The target is sarcosine oxidase subunit gamma from Sphingomonadales, or possibly one domain of it.

Target sequence: MPDAPDMPGWCRFDTGLAVAKIHITGGADVPGRLAAALGIDTPAPNRFTGNDDIALAAIAPGEWLLTGSGESVTEAMRRAEGIEDATVLAIDLTHGRTALRLEGPEGRDWLAAFTPLDLRPERLPTGAAVRTRLADIGVFIARTGEAPAFLLIVDQSYASHLRHLLS

Starting nanobody (VHH) sequence: QVQLQESGGGLVQAGGSLRLSCAASGYTDGTDATAWYRQAPGKEREFVAAIKRNGSTVYADSVKGRFTISRDNAKNTVYLQMNSLKPEDTAVYYCAAFEIDVFEDITYWGQGTQVTVSS

Predicted structure:
Amino acid sequence: MPDAPDMPGWCRFDTGLAVAKIHITGGADVPGRLAAALGIDTPAPNRFTGNDDIALAAIAPGEWLLTGSGESVTEAMRRAEGIEDATVLAIDLTHGRTALRLEGPEGRDWLAAFTPLDLRPERLPTGAAVRTRLADIGVFIARTGEAPAFLLIVDQSYASHLRHLLS
Amino acid sequence: QVQLQESGGGLVQAGGSLRLSCAASGYTDGTDATAWYRQAPGKEREFVAAIKRNGSTVYADSVKGRFTISRDNAKNTVYLQMNSLKPEDTAVYYCAAFEIDVFEDITYWGQGTQVTVSS
């Protein structure tokens, strides 16, 4: 049920996206060990990395946002929680969140009207992952492509407000 | 707001058992996980165990097989059953409730309960 007939052509809700938050405390080289456990490159602060199945964003020290299909995210959470000599808490946020994908200059221009974030490629390059505001709403934004393309994730409680901003 | 009150701490001999309770009050519908931490004198606070909203549990390696975390939803209470206690388990034990979100997290802490394990 991704795209409704009334949605702009430059955006779609990603209803199949699973989302989890990973908290890790203690241990040495936690970012590298997490990335190794998941089979991906280590994301630098405010960046994401991934493979065909999942993406991992470094959103704060000791905190990561994990996205992908339900099966892939579930398996990735299990692997993250298997890391030894560190405390890992992985929380599934899928059902409490709304994900929106924006594509092309029209999506960028819409986004620019509501966020204080500088969306120029030299300020927000592909692979960037940050938390900011979309109007009054706290939002996670990742730049996923050069065309451009963005992934936005908000708390489900703001889904109606988000739909209003799209209208 | 969530308020947390720990109880059940005390003095016990090595090899003994205690059960800690963490009673939650206020608005608890937003809690994604409840955890126990402990802090021994001169040491940093360390994670002990957590129980998630879906019932799954996470344990620190140092307590696996000896401690069990559980929840009674009717009483809004999380328990930590501590068996085969060792002197190194001596600490103030704190309950924490986590509201976890993509944008920001909120953590509520209890006041702590003392556990002393004598040899």
């Amino acid at each position: 049920m991704p795209d409704a007939p009334d949605m702009p052509g430059w955006c779609r809700f990603d209803t199949g996206l699973a989302v989890a938050k990973i908290h890790i405390t203690g241990g040495a080289d936690v970012p590298g060990r997490l990335a190794a456990a998941l089979g991906i490159d280590t994301p630098a602060p405010n960046r994401f990395t991934g493979n065909d199945d999942i993406a991992l964003a470094a959103i704060a020290p000791g905190e990561w946002l994990l996205t992908g299909s339900g099966e892939s995210v579930t398996e990735a959470m299990r692997r993250a929680e298997g890391i030894e000599d560190a405390t890992v808490l992985a929380i599934d946020l899928t059902h409490g969140r709304t994900a929106l994908r924006l594509e092309g200059p029209e999506g960028r221009d819409w986004l620019a009207a509501f966020t204080p974030l500088d969306l120029r490629p030299e300020r927000l390059p592909t692979g960037a992952a940050v938390r900011t505001r979309l109007a009054d709403i706290g939002v996670f934004i990742a730049r996923t492509g050069e065309a451009p393309a963005f992934l936005l994730i908000v708390d489900q409680s703001y889904a109606s407000h988000l739909r209003h901003l799209l209208s | 707001q969530v308020q947390l009150q720990e109880s059940g701490g005390g003095l016990v001999q090595a090899g003994g058992s205690l059960r800690l309770s963490c009673a939650a009050s206020g608005y608890t519908d937003g809690t994604d996980a409840t955890a126990w931490y402990r802090q021994a004198p001169g040491k940093e606070r360390e994670f002990v165990a957590a129980i998630k909203r879906n019932g799954s549990t996470v344990y620190a390696d140092s307590v696996k097989g000896r401690f069990t975390i559980s929840r009674d939803n009717a009483k809004n209470t999380v328990y930590l059953q501590m068996n085969s206690l060792k002197p190194e388990d001596t600490a103030v034990y704190y309950c924490a409730a986590f509201e976890i979100d993509v944008f920001e997290d909120i953590t509520y802490w209890g006041q702590g309960t003392q556990v002393t394990v004598s040899s």

All structures and outcomes here reflect a computed view of the interface, not a laboratory measurement.

The first candidate carries K52M in the binder's CDR2, with the starting design as its parent. K52 forms a salt bridge with target E81, lies against L89 and I91, and hydrogen bonds to the backbone of A90. The predicted verdict on K52M is strongly detrimental. The binder can no longer be placed on the target with confidence. Methionine keeps a long, flexible chain but lacks the charged amine, which suggests that the polar contacts of lysine matter and that packing alone cannot replace them.

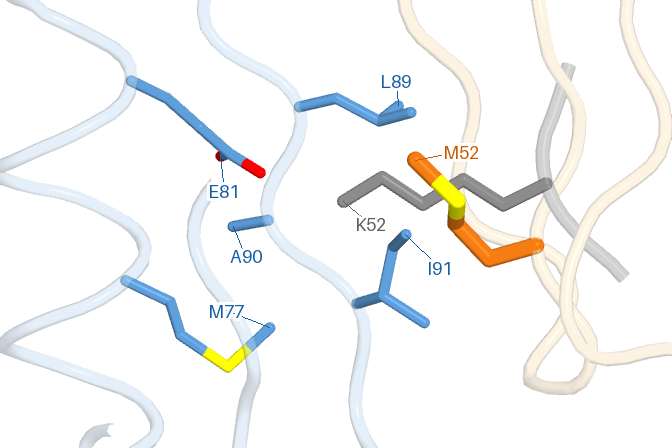
K52M, with the old side chain in gray, the new one in orange, and target M77, E81, L89, A90 and I91 in blue. Here and below, any dashes link polar atoms that lie close in one sampled model; only those that persist from model to model count as bonds in the text.

V102A shortens a CDR3 side chain that nestles among target L65, R97, F140 and I153. Predicted affinity following V102A turns out lower than the parent's. Alanine only grazes its target neighbors, including L65, F140 and I153. A single methyl group is probably too small to fill this largely hydrophobic site.

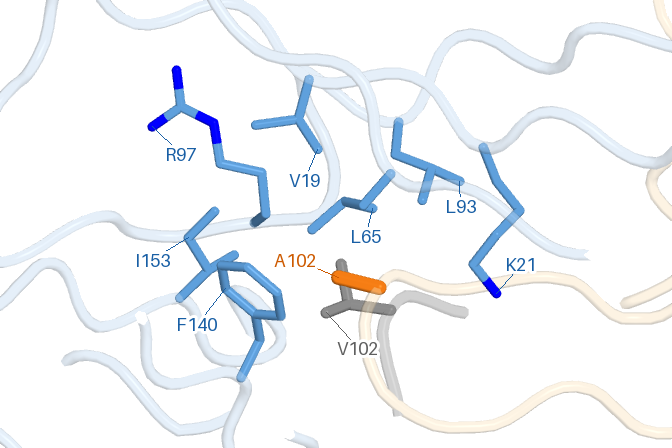
V102A, shown with target residues including L65, R97, F140 and I153.

I100M replaces a CDR3 isoleucine that rests on target K21, I91 and L93 and hydrogen bonds to R97 through its backbone. I100M is roughly binding-neutral in the prediction, and the parent stays. Methionine keeps the contact with I91 and exchanges the others for target H23 and L89. The flexible chain seems to find alternative packing of similar value.

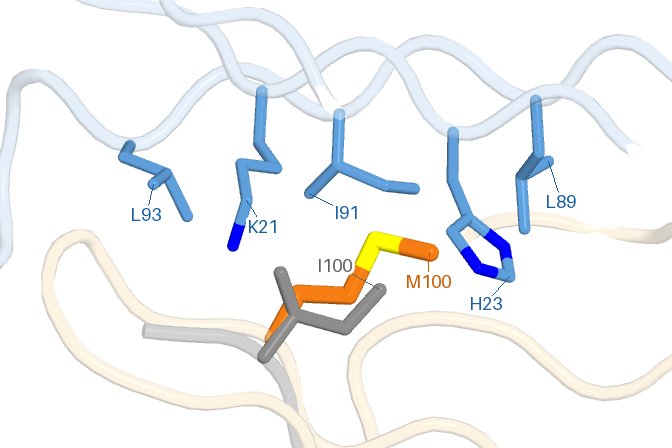
I100M beside target K21, H23, L89, I91 and L93.

E104P alters a CDR3 residue that only brushes target K21 and R131. The computed verdict on this candidate is severely detrimental. No reliable binding arrangement emerges, and the faint contacts of the glutamate do not explain so large an effect. Proline restricts the backbone and removes its amide hydrogen, so it may distort the loop that presents the neighboring residues.

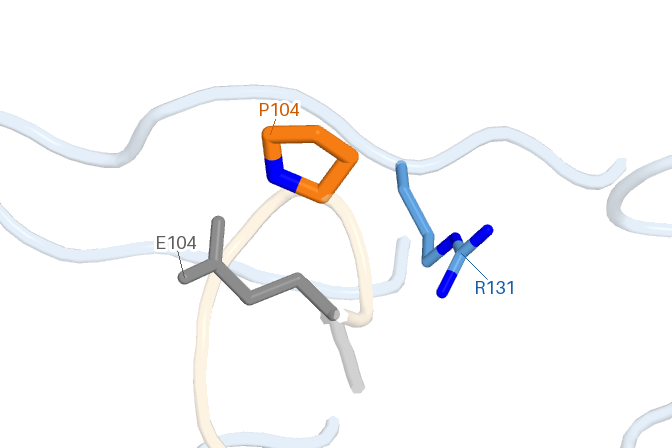
E104P near target R131.

D105Y puts an aromatic ring in place of a CDR3 aspartate that makes a salt bridge with target K21 and a hydrogen bond with H23, close to the like charge of E63. Modelled affinity following D105Y is far lower. The candidate yields no dependable complex to inspect. Tyrosine cannot form the salt bridge, and its bulk may also be hard to accommodate among these polar groups.

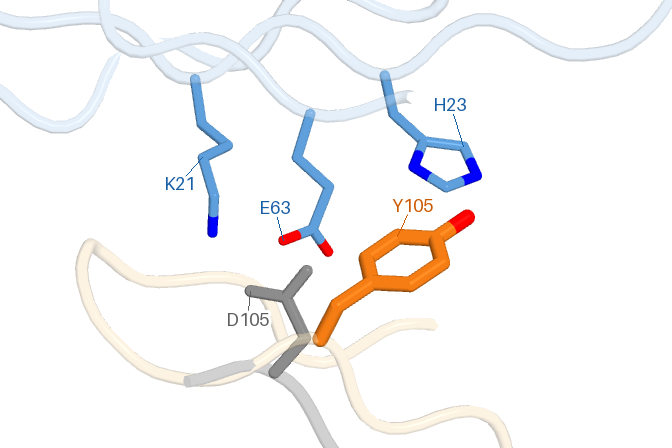
D105Y with target K21, H23 and E63.

I100T introduces a smaller, polar side chain where the parent's isoleucine touches target K21, I91 and L93 and makes its backbone bond to R97. The mutation is predicted to be about neutral for binding and is not kept. Threonine hydrogen bonds to K21 and still meets I91, while binder K52 loses its own contact with I91. The new bond may offset the reduced packing, and together with I100M this points to a fairly tolerant position.

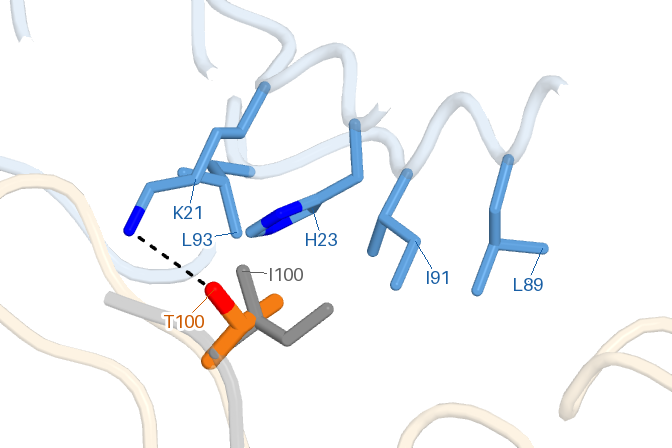
I100T among target K21, H23, L89, I91 and L93.

The next candidate combines F103P and D105S in CDR3. Binder F103 lies against target R131, T132 and G138 and makes a backbone hydrogen bond to R131, while D105 engages target K21 and H23. The pair is assessed as highly detrimental to predicted binding. The binder's placement becomes uncertain. Proline removes the aromatic ring and serine removes the charge, but this candidate alone cannot show which change is responsible.

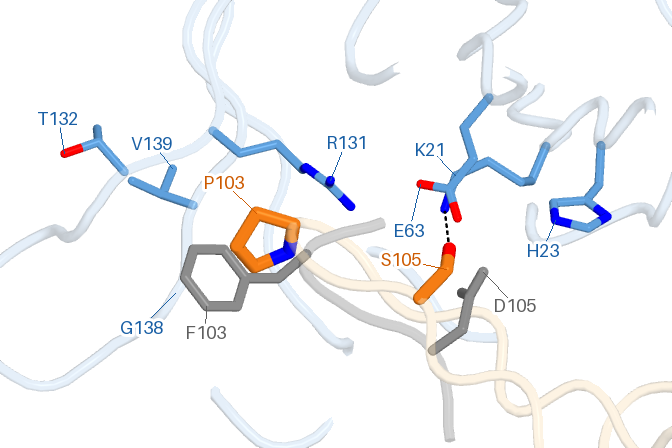
F103P and D105S, with target residues including K21, H23, R131, T132 and G138.

F103P alone changes the residue facing target R131, T132 and G138 and leaves binder D105 in place. Computed affinity again falls far below the parent's, with no credible bound structure. F103P is therefore sufficient for a large loss, and the separate effect of D105S remains unknown. Lost aromatic packing, a constrained backbone that cannot donate a hydrogen bond, or both could be the cause.

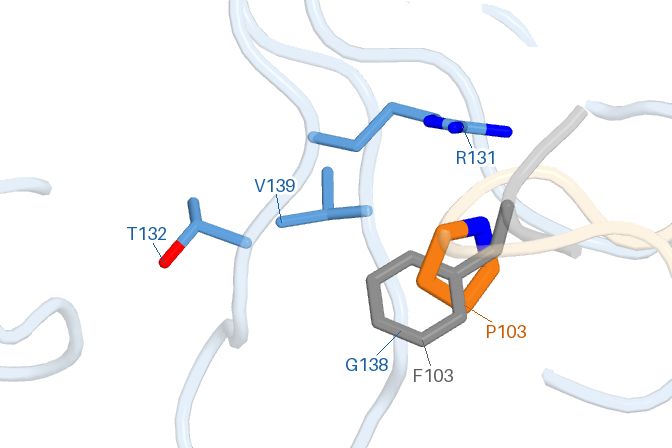
F103P alongside target R131, T132, G138 and V139.

E104D removes one methylene from the CDR3 glutamate that skims target K21 and R131. E104D is essentially binding-neutral as modelled, so the parent is retained. Aspartate makes only a glancing contact with K21. Set beside E104P, this suggests that backbone geometry matters more here than side-chain reach, although a role for the negative charge is not excluded.

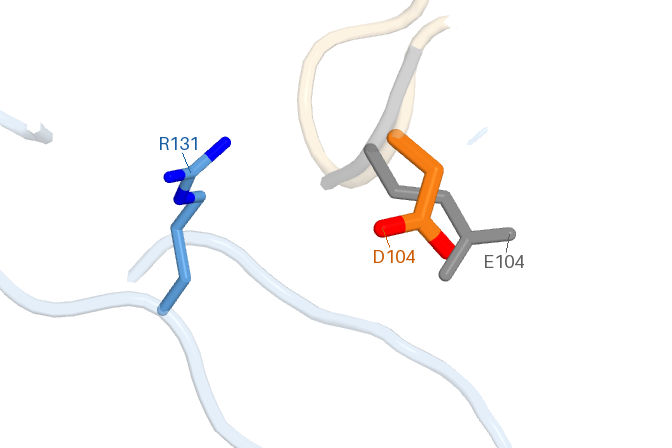
E104D next to target R131.

D101E lengthens an acidic CDR3 residue that has a backbone hydrogen bond to target K21 and a salt bridge with R97, and sits near the negatively charged D155. The predicted verdict is beneficial, and this candidate becomes the parent. E101 keeps the K21 bond, gives up the salt bridge and settles against D155 despite their shared charge. Binder V102 gains backbone hydrogen bonds to target K21 and D155 while losing its packing with L65 and F140, and binder F103 adds contact with target V139. The longer side chain may let the loop reseat itself, with the new backbone bonds outweighing the losses.

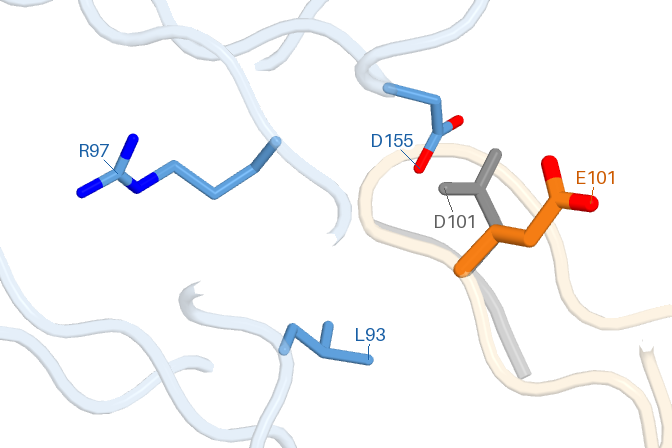
D101E with target L93, R97 and D155.

E101R and I106T come together in the next candidate. In the parent's CDR3, E101 bonds to target K21 through its backbone and touches D155, whereas I106 has no persistent target contact. Predicted affinity following the two mutations turns out higher, and both are carried forward. R101 preserves the K21 bond and the D155 contact, and T106 likewise makes no consistent contact. Replacing a negative charge with a positive one beside D155 is a plausible reason, although no salt bridge appears. Neither mutation is tested alone, so the credit cannot be assigned.

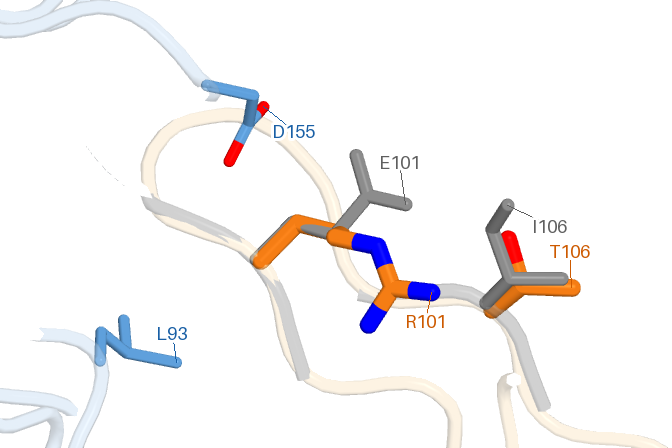
E101R and I106T, shown with target L93 and D155.

V102L enlarges the CDR3 valine, which in this parent contacts target I153 and makes backbone hydrogen bonds to K21 and D155. V102L is a loss for predicted binding, and valine stays. Leucine reaches target L65, I153 and V154 and makes a backbone bond to R131, but the bonds to K21 and D155 disappear. Elsewhere, binder V58 meets target E81 and binder F98 meets target L89, while R101 no longer rests on target D155. The extra bulk appears to shift the loop. Since alanine also fares worse, in the starting background, valine may be close to the preferred size.

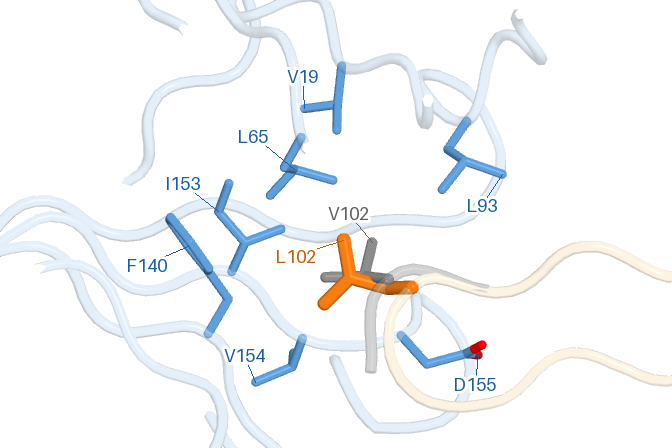
V102L among target residues including L65, F140, I153, V154 and D155.

F98L swaps an aromatic CDR3 residue, which has no stable target contact in the parent, for a smaller aliphatic one. The candidate is judged beneficial for computed binding and becomes the new parent. L98 comes only into light contact with target L89, so the contacts do not explain the gain. An indirect effect on how CDR3 sits is possible.

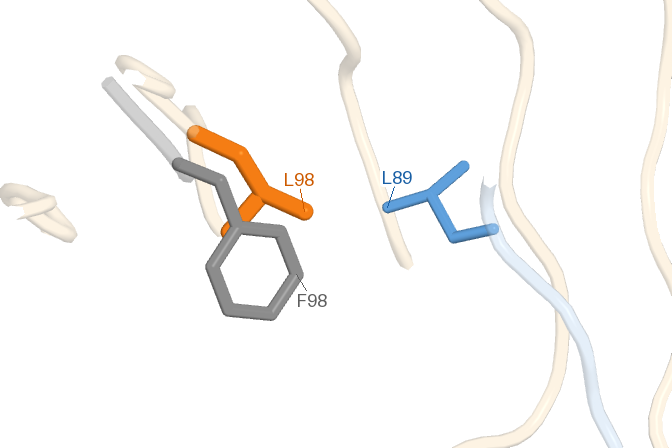
F98L near target L89.

D105E extends the CDR3 aspartate that pairs with target K21 and hydrogen bonds to H23 near E63. Expected affinity following D105E is lower, and the mutation is not kept. Glutamate retains the same partners, but the surrounding interface changes. Binder V102 loses its backbone bond to target K21, and binder F103 loses its backbone bond to target R131 and its packing with T132. Binder D61, V102 and E104 gain contacts with target D85, L65 and D155, respectively, which apparently do not compensate. Keeping the salt bridge with a longer side chain probably displaces the loop, so length seems to count as well as charge.

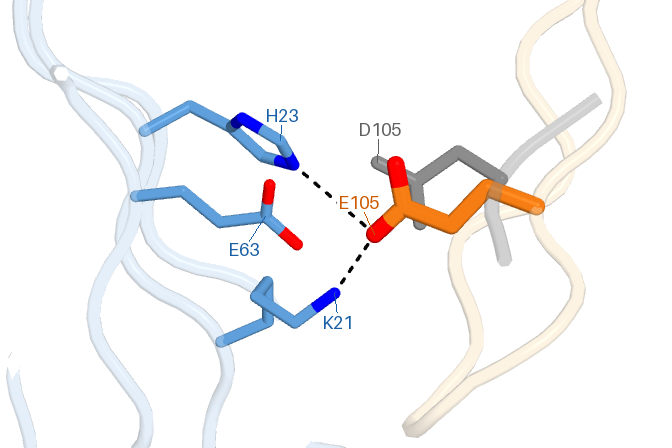
D105E beside target K21, H23 and E63.

V58I adds a carbon to a CDR2 valine that lies just within reach of target T87, V88 and L89. V58I is predicted to be approximately binding-neutral, leaving the parent in place. Isoleucine makes firmer contact with L89, but this small addition of hydrophobic packing seems to contribute little.

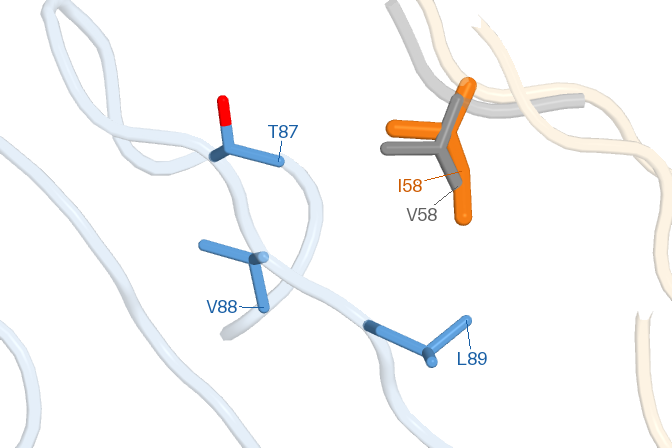
V58I with target T87, V88 and L89.

The best design overall is the F98L candidate, which differs from the start by F98L, D101R (by way of D101E) and I106T. Its predicted binding is far better than that of the starting design, and its interface is modelled with confidence.

Final sequence: QVQLQESGGGLVQAGGSLRLSCAASGYTDGTDATAWYRQAPGKEREFVAAIKRNGSTVYADSVKGRFTISRDNAKNTVYLQMNSLKPEDTAVYYCAALEIRVFEDTTYWGQGTQVTVSS

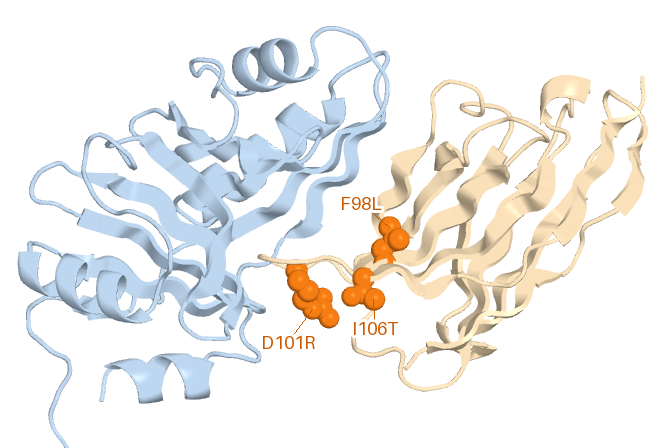
The whole final complex, with the target in pale blue, the binder in pale orange, and the side chains changed by F98L, D101R and I106T as orange spheres.

Against this target, the predictions favor a CDR3 whose backbone at positions 101 to 103 hydrogen bonds with target K21, R131 and D155. The preferred side chains are a medium-sized valine at 102 against target I153, phenylalanine at 103 across target R131, T132, G138 and V139, and a short acid at 105 for target K21 and H23. Outside CDR3, they favor lysine at 52, pairing with target E81 and lying along L89 and I91. Binder D32, F47 and D61 also touch the target but are untested.

At binder position 101, beside target D155, glutamate is preferred to aspartate, and arginine does better still when accompanied by T106. Leucine is preferred to phenylalanine at 98 for unclear reasons. Position 100 tolerates methionine or threonine, 104 aspartate, and 58 isoleucine. The predictions argue against proline at 103 or 104, uncharged replacements such as methionine at 52 or tyrosine at 105, a longer acid at 105, and either shrinking or enlarging the valine at 102.